Designing an antibody against an acylphosphatase

A glutamate in the middle of an acid-rich strand marks this site on an acylphosphatase from Actinomycetota. Beside that strand lie arginine-bearing strands and a helix with exposed valines. The binder is an antibody Fv. All structures and outcomes here come from computation, and none was measured in an experiment.

Target sequence: MAVRRRVLVSGRVQGVFFREACRRRAEGEGVAGAIRNLPDGRVEASFEGDPDAVRRLVVWCRSGPPSATVEELEEIEEDPIGETGFRVL

Starting antibody: VH: EVQLVESGGGLVQPGGSLRLSCAASGFSLSSYSIHWVRQAPGKGLEWVASISLFLIFKSYADSVKGRFTISADTSKNTAYLQMNSLRAEDTAVYYCARKATEYLTKDGYKYQYYWGQGTLVTVSS VL: DIQMTQSPSSLSASVGDRVTITCRASQSISYFVAWYQQKPGKAPKLLIYSNTNLESGVPSRFSGSRSGTDFTLTISSLQPEDFATYYCQQHRFGIWTFGQGTKVEIK

This is the structural model for those sequences.
């Protein structure tokens, strides 16, 4: 059964290829959703799909790509909406 | 409606054990983290432990590591705090809480916490 | 780990007063703080999240702000129902840290 999670990632997380790295991982796992930079300096992502795949992506976001410094991750559960594909916004 | 109801508190002697329950309704524990927070009489709030079944993750405050165990039973939608080797300083009202947020516009997020009413644990001879 | 040092520990105020409560994070990496109100015998109630965002149903006389590692809760005009204890809180990777609390008492 699909799950959906939204994350808000804080720290030095913009301008470090976070969105592209995340997209590649999400596509490799077959996870749908989207990722964007927020005006307040955070990165926001949504993930929908297989529970184990979504969990791995959320756990990855706690570290991010090598040039990122993640200081906090807020996780928000949402009801699945049937999203397909993963987009960089 | 989201509700959390704590139970299992009571009077226990030092060195004893007690298991607290946090019965959840209106949501599934398989999808949300549960946190235990305690408050000694006349004192402030102290975080105790957290569990995420989704992330397969547990964490504990240093003051309770090795003595307390957090767990959950999805078939009963109930989280538990097993408290062993109890001490007088563990006397407190124990709350369970669920962190949740309503996603609003990109201008801001709202975080809603759901807290139970608490259950009193008294550790006294 | 991050420690939150809350001040003052108590204050006395009259209805209509402006009240300011401060929390200081021990490290500069603490970006987001929540504020809770607690009345005797009741569970804590969320007022402010992410430093400045007002929780649904919370009166606009409550506001939050940040300057560096200092986080502030302000009540612009204290009302009778605002006499309570207030806590700041931050969390990081599932670990919650509360300030010591500020008791706001009627003068």
């Amino acid at each position: 059964m699909a799950v959906r999670r939204r994350v808000l990632v804080s720290g030095r997380v913009q301008g470090v290829f976070f969105r592209e790295a995340c997209r590649r991982r999400a596509e490799g796992e077959g996870v749908a959703g989207a990722i964007r930079n927020l005006p307040d300096g955070r990165v926001e992502a949504s993930f929908e799909g297989d529970p184990d795949a979504v969990r791995r992506l959320v756990v990855w976001c706690r570290s991010g790509p090598p040039s990122a410094t993640v200081e906090e991750l807020e996780e928000i559960e949402e009801d699945p909406i049937g999203e397909t594909g993963f987009r960089v916004l | 409606e989201v509700q959390l109801v704590e139970s299992g508190g009571g009077l226990v002697q030092p060195g004893g054990s007690l298991r607290l329950s946090c019965a959840a309704s209106g949501f599934s524990l398989s999808s949300y983290s549960i946190h235990w927070v305690r408050q000694a009489p006349g004192k402030g709030l102290e975080w105790v432990a957290s569990i995420s079944l989704f992330l397969i993750f547990k964490s504990y405050a240093d003051s309770v590591k090795g003595r307390f165990t957090i767990s959950a039973d999805t078939s009963k939608n109930t989280a538990y705090l097993q408290m062993n080797s109890l001490r007088a300083e563990d006397t407190a009202v124990y709350y369970c809480a669920r962190k949740a947020t309503e996603y609003l516009t990109k201008d801001g997020y709202k975080y809603q916490y759901y807290w139970g009413q608490g259950t009193l644990v008294t550790v006294s001879s | 780990d991050i420690q939150m040092t809350q001040s003052p520990s108590s204050l006395s105020a009259s209805v209509g007063d402006r009240v300011t409560i401060t929390c200081r994070a021990s490290q500069s990496i603490s970006y987001f703080v929540a504020w809770y109100q607690q009345k005797p015998g009741k569970a804590p109630k969320l007022l402010i999240y992410s430093n400045t965002n007002l929780e649904s149903g919370v009166p606009s006389r409550f506001s939050g702000s940040r300057s560096g590692t200092d986080f502030t809760l302000t009540i612009s005009s204290l009302q009778p129902e605002d006499f309570a204890t207030y806590y700041c809180q931050q969390h990081r990777f599932g670990i919650w840290t509360f300030g010591q609390g500020t008791k706001v008492e009627i003068k």

Numbering is sequential along each chain. The glutamate is target Glu74, which starts out paired with heavy-chain Lys99. Each variant is built on, and compared with, the best design so far, called the incumbent.

1. Heavy-chain Y103E/Y111H is a much poorer predicted binder. In CDR-H3, Tyr103 hydrogen-bonds to target Arg36 and Tyr111 rests against target Glu74. The variant has no reliable pose, so we cannot tell which replacement matters.

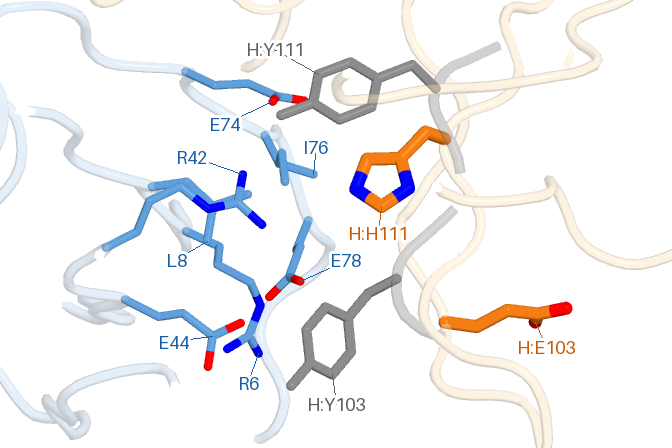
Heavy-chain Y103E/Y111H near target Arg6, Glu44 and Glu74, with old side chains gray, new ones orange and target residues blue. Only one of the repeated predictions is pictured each time, with dashes for its possible hydrogen bonds; the description keeps to bonds found in a majority of the models.

2. Heavy-chain I56Q with light-chain F93Y is predicted to impair binding severely. Ile56 lies against target Arg55, while Phe93 in CDR-L3 nestles among target Arg62, Val70, Glu71 and Glu72. Both substitutions add polarity to packing side chains, a possible cost, although the new pose is too uncertain to confirm it.

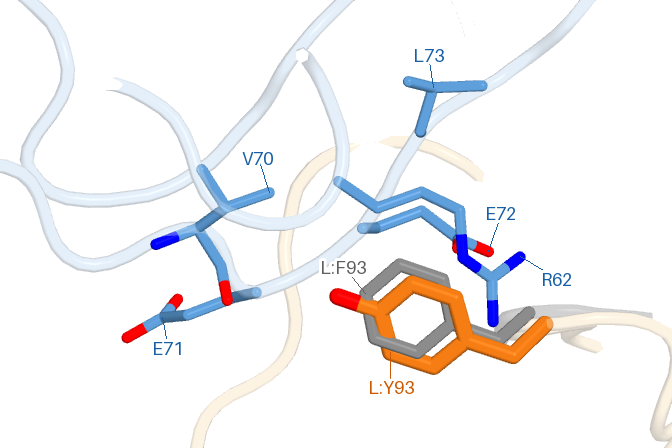
Light-chain F93Y, overlaid on the earlier pose, with target Arg62, Val70, Glu71 and Glu72.

3. Heavy-chain Y32F with light-chain F93I is far less likely to bind, by the model, and finds no dependable placement. Tyr32 only grazes target Glu77, so suspicion falls on position 93, where branched isoleucine may not reproduce the ring's broad contact.

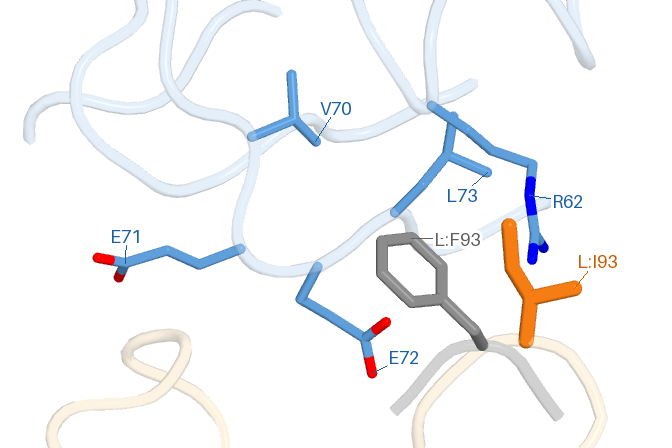
Light-chain F93I, superimposed on the earlier pose, beside target Arg62 and Val70 to Leu73.

4. Heavy-chain L55F/I56E/T101G is predicted to be damaging. Phe55 extends leucine's contact with target Val58 to Arg55 and Glu75, but Glu56 loses isoleucine's hold on Arg55 and forms no salt bridge. Gly101 trades packing on target Ile76 for a backbone hydrogen bond to Glu77. The pose shifts and heavy-chain Tyr111 leaves target Glu74, so the new contacts apparently fail to repay the losses.

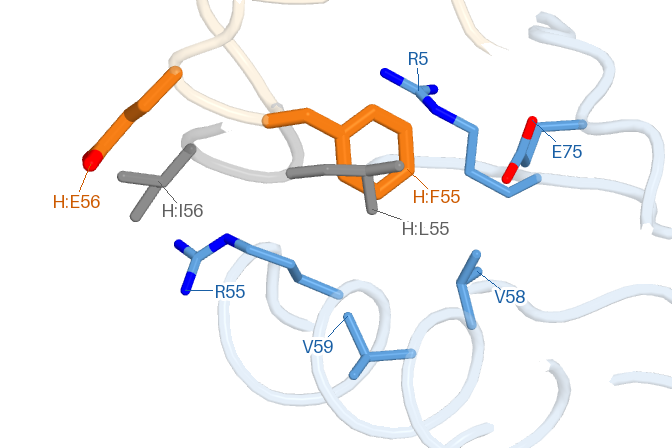
Heavy-chain L55F/I56E with target Arg55, Val58 and Glu75.

5. For heavy-chain Y103I with light-chain F32L, predicted binding is much poorer. Ile103 cannot make tyrosine's hydrogen bond to target Arg36, and Leu32 removes a ring that lay on target Ser10 and Arg42. Without a trustworthy pose, the cause stays open.

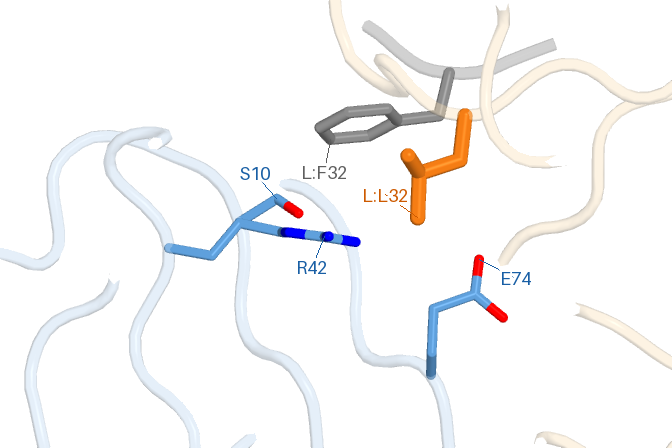
Light-chain F32L, placed on the earlier pose, near target Ser10, Arg42 and Glu74.

6. Heavy-chain F54M/L55R with light-chain Y31H is predicted to be very damaging, and its placement is uncertain. Phe54 in CDR-H2 fits among target Val3, Arg5, Val54, Arg55 and Glu75, Leu55 touches Val58, and Tyr31 touches Glu71. Flexible methionine may fill the ring's space poorly, and the new arginine brings charge toward a valine on an already basic helix.

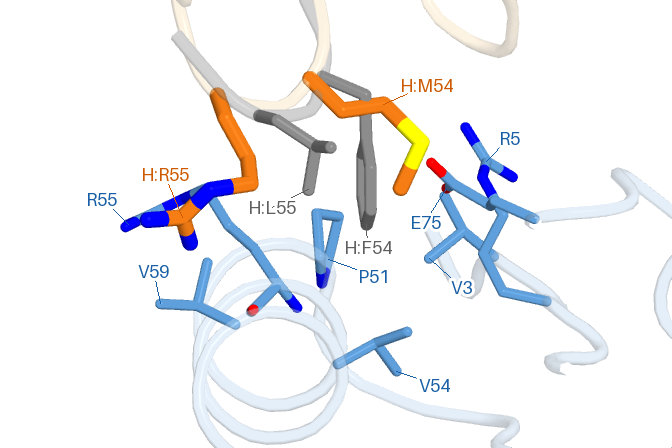
Heavy-chain F54M/L55R, overlaid on the earlier pose, with target Val3, Arg5, Val54 and Arg55.

7. Heavy-chain S31D/T101I with light-chain V33L greatly impairs predicted binding, leaving no credible pose. Ser31 hydrogen-bonds to target Glu77, so aspartate there could be repelled. Thr101 packs against target Ile76, which isoleucine could also do, and Val33 has no stable target contact.

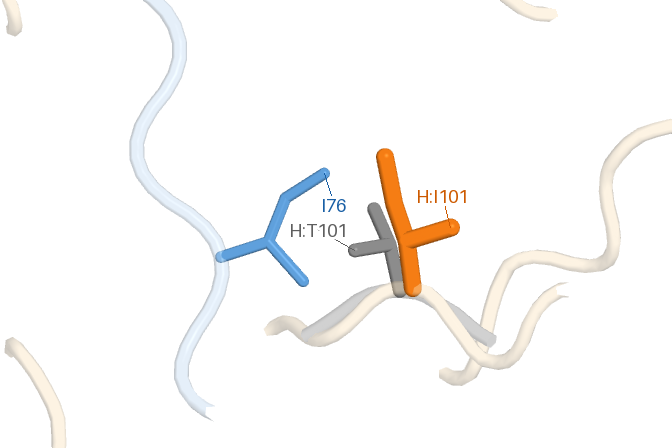
Heavy-chain T101I, superimposed on the earlier pose, beside target Ile76.

8. Light-chain Y31W/R92H/F93I is a poorer predicted binder. All the original residues meet target Glu71: Tyr31 and Phe93 pack against it, and Arg92 hydrogen-bonds to its backbone. Changing them together may loosen this end of the interface, but the new contacts cannot be read reliably.

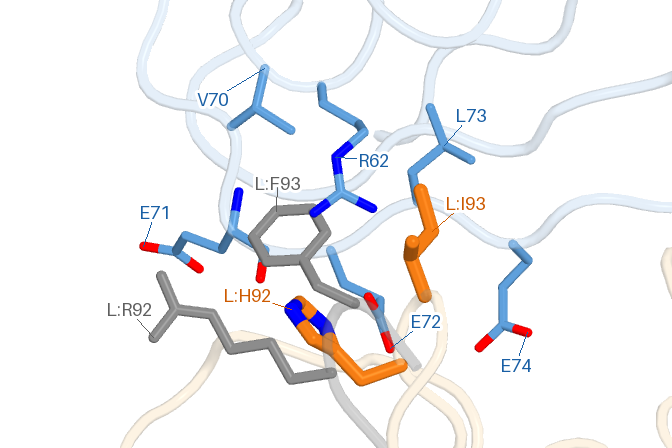
Light-chain R92H/F93I, placed on the earlier pose, with target Arg62 and Val70 to Glu74.

9. Heavy-chain Y32K/F57I is predicted to improve binding greatly and becomes the incumbent. Where tyrosine merely brushed target Glu77, Lys32 in CDR-H1 forms a salt bridge, and heavy-chain Ser31 lets go of that glutamate. Ile57 just reaches target Arg62, whereas phenylalanine had no steady partner. Charge pairing is the likelier explanation, though neither substitution is tested alone.

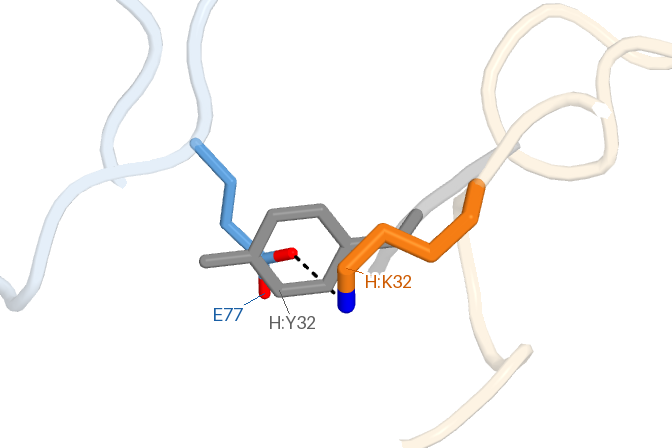
Heavy-chain Y32K with target Glu77.

10. Heavy-chain S31Y with light-chain H91Y is much less likely to bind, by the model. Tyr31 gains packing on target Val3 and Pro51 and a backbone hydrogen bond to Arg5, which serine hardly touched. However, Tyr91 loses histidine's hydrogen bonds to target Glu72 and Glu74, and nearby light-chain backbone bonds to Glu71 and Glu72 disappear. This polar network seems worth more than the added packing.

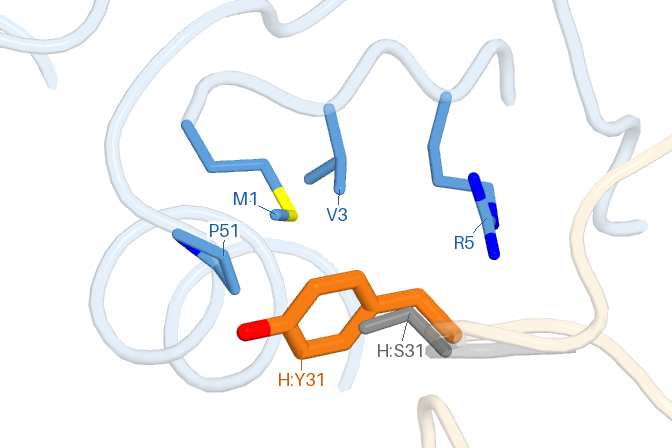
Heavy-chain S31Y near target Val3, Arg5 and Pro51, with the old binder overlaid on the new pose.

11. With heavy-chain S30Y/F54W and light-chain I29T, the model predicts a far poorer binder and settles on no firm pose. Ser30 skims target Glu77, Phe54 sits between Arg5 and the helix, and Ile29 contacts Glu71. Bulkier heavy-chain residues may disturb the fit, but the contacts do not identify a cause.

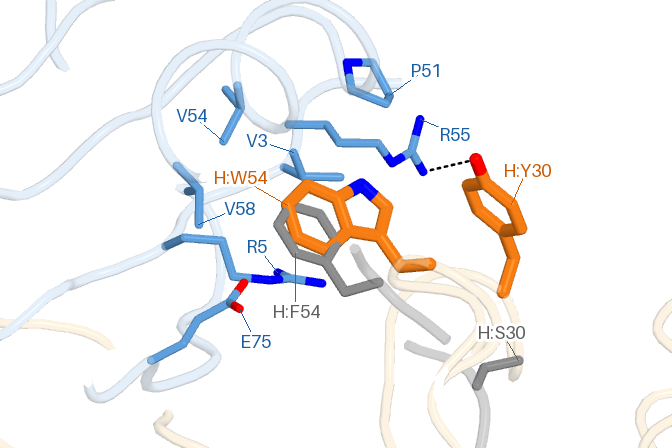
Heavy-chain S30Y/F54W with target Val3, Arg5, Val54, Arg55 and Glu75.

12. Heavy-chain F54Y with light-chain I29Y/R92W is predicted to be tolerated, with little change, so the incumbent stays. Tyr54 keeps most of phenylalanine's packing and adds a backbone hydrogen bond to target Arg55. Tyr29 and Trp92 still lie against target Glu71, though arginine's hydrogen bond is gone. At target Glu74, heavy-chain Tyr111 gains a hydrogen bond as light-chain His91 loses one; such exchanges may cancel.

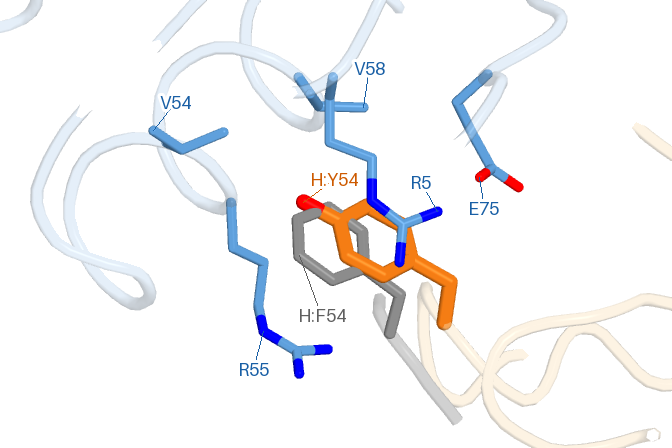
Heavy-chain F54Y with target Arg5, Val54, Arg55, Val58 and Glu75.

13. Heavy-chain F54W/Y109T with light-chain R92S is predicted to impair binding sharply. Trp54 still packs against the helix and adds a hydrogen bond to target Glu75, while Ser92 keeps the bond to the Glu71 backbone but loses the packing. Tyr109 covers target Arg6, Leu8 and Ile76 and hydrogen-bonds to Glu44, whereas threonine reaches only Leu8. That loss is the most plausible cause.

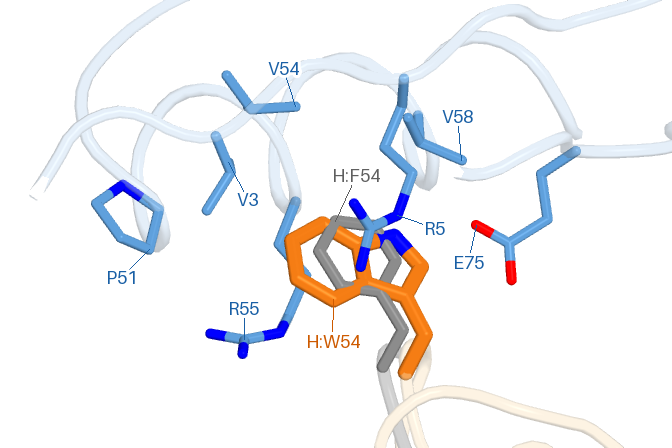
Heavy-chain F54W with target Arg5, Val54, Arg55 and Glu75.

14. Heavy-chain L55D/Y103I with light-chain S30T is a much poorer predicted binder, with no convincing pose. In the incumbent, Leu55 contacts target Val58, Tyr103 leans on Arg6, and the Ser30 backbone bonds to Glu71. Aspartate may suit the valine surface badly, and Ile103 may be too short for Arg6.

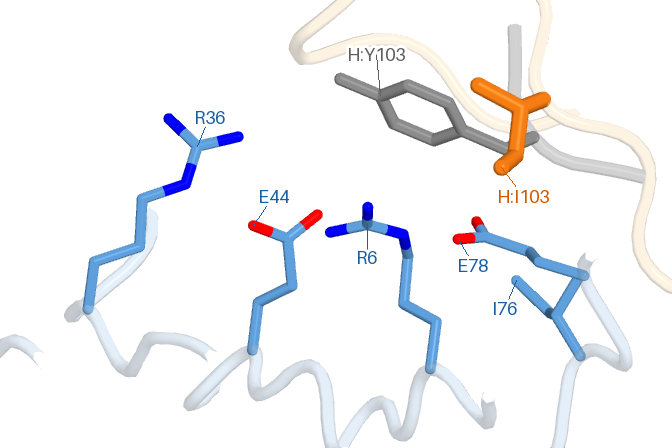
Heavy-chain Y103I near target Arg6, Arg36 and Glu44.

15. Heavy-chain Y103R/Q112K with light-chain F32T is predicted to be advantageous and is carried forward. Arg103 keeps tyrosine's packing on target Arg6 and adds a salt bridge to Glu44, which may offset the nearby positive charges of Arg6 and Arg36. Heavy-chain Lys106 also comes to touch target Arg36. Position 112 stays out of contact and Thr32 gives up only a marginal touch on target Arg42, so Arg103 is the likeliest contributor.

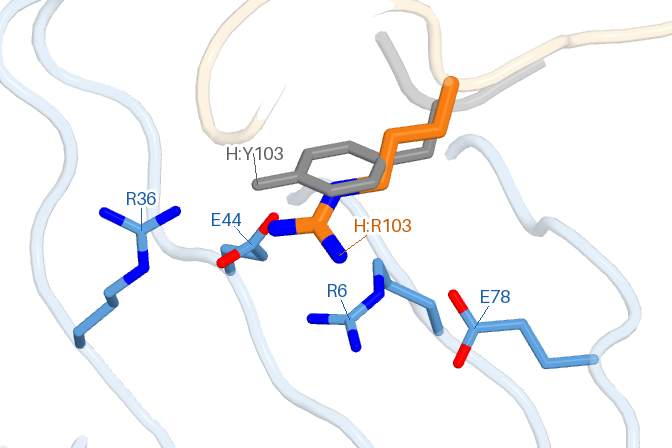
Heavy-chain Y103R among target Arg6, Arg36, Glu44 and Glu78.

16. Heavy-chain S52N/T101I/E102Y is a better predicted binder and replaces the incumbent. Asn52 hydrogen-bonds to target Glu75, where serine had no stable contact. Ile101 exchanges threonine's hydrogen bond to target Glu74 for packing, and still meets Ile76. Position 102 stays out of contact, though removing an acid may help near this acidic site. T101I also appeared in variant 7, so its companions or the background probably account for the different outcome.

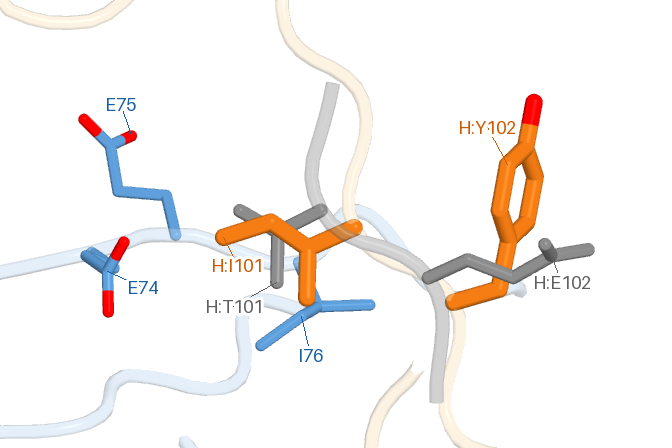
Heavy-chain T101I/E102Y with target Glu74, Glu75 and Ile76.

The best design overall is variant 16, which retains the substitutions of variants 9 and 15. It is a far better predicted binder than the start, with a confidently modelled interface.

Final antibody: VH: EVQLVESGGGLVQPGGSLRLSCAASGFSLSSKSIHWVRQAPGKGLEWVASINLFLIIKSYADSVKGRFTISADTSKNTAYLQMNSLRAEDTAVYYCARKAIYRLTKDGYKYKYYWGQGTLVTVSS VL: DIQMTQSPSSLSASVGDRVTITCRASQSISYTVAWYQQKPGKAPKLLIYSNTNLESGVPSRFSGSRSGTDFTLTISSLQPEDFATYYCQQHRFGIWTFGQGTKVEIK

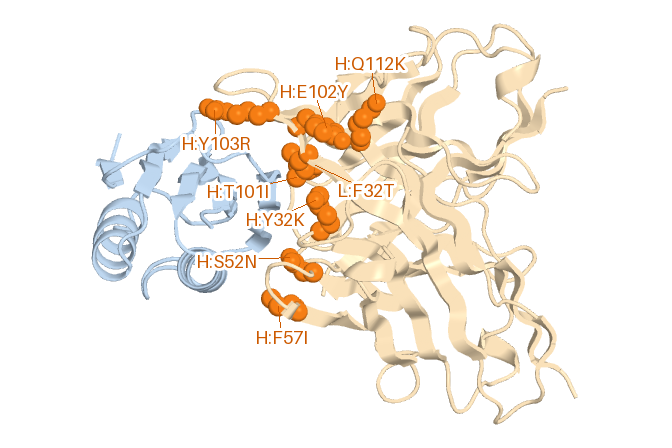
The final complex, with the target pale blue, the binder pale orange and side chains that differ from the start as orange spheres.

The predictions favor meeting this target's glutamates with positive charges and hydrogen-bond donors: heavy-chain Lys32 at Glu77, Lys99 at Glu74, Arg103 at Glu44 and Asn52 at Glu75, and light-chain His91 at Glu72 and Glu74. They also favor broad aromatic packing, from heavy-chain Phe54 (or possibly tyrosine) against the target helix, heavy-chain Tyr109 over target Leu8 and Ile76, and light-chain Phe93 beside target Arg62 and Val70. Aliphatic residues at heavy-chain 55 and 101 suit target Val58 and Ile76.

Because substitutions always came in groups, the cautions are inferences. The predictions argue against charge at heavy-chain 55, acid at heavy-chain 31, shrinking heavy-chain Tyr109, and replacing light-chain His91 or Phe93.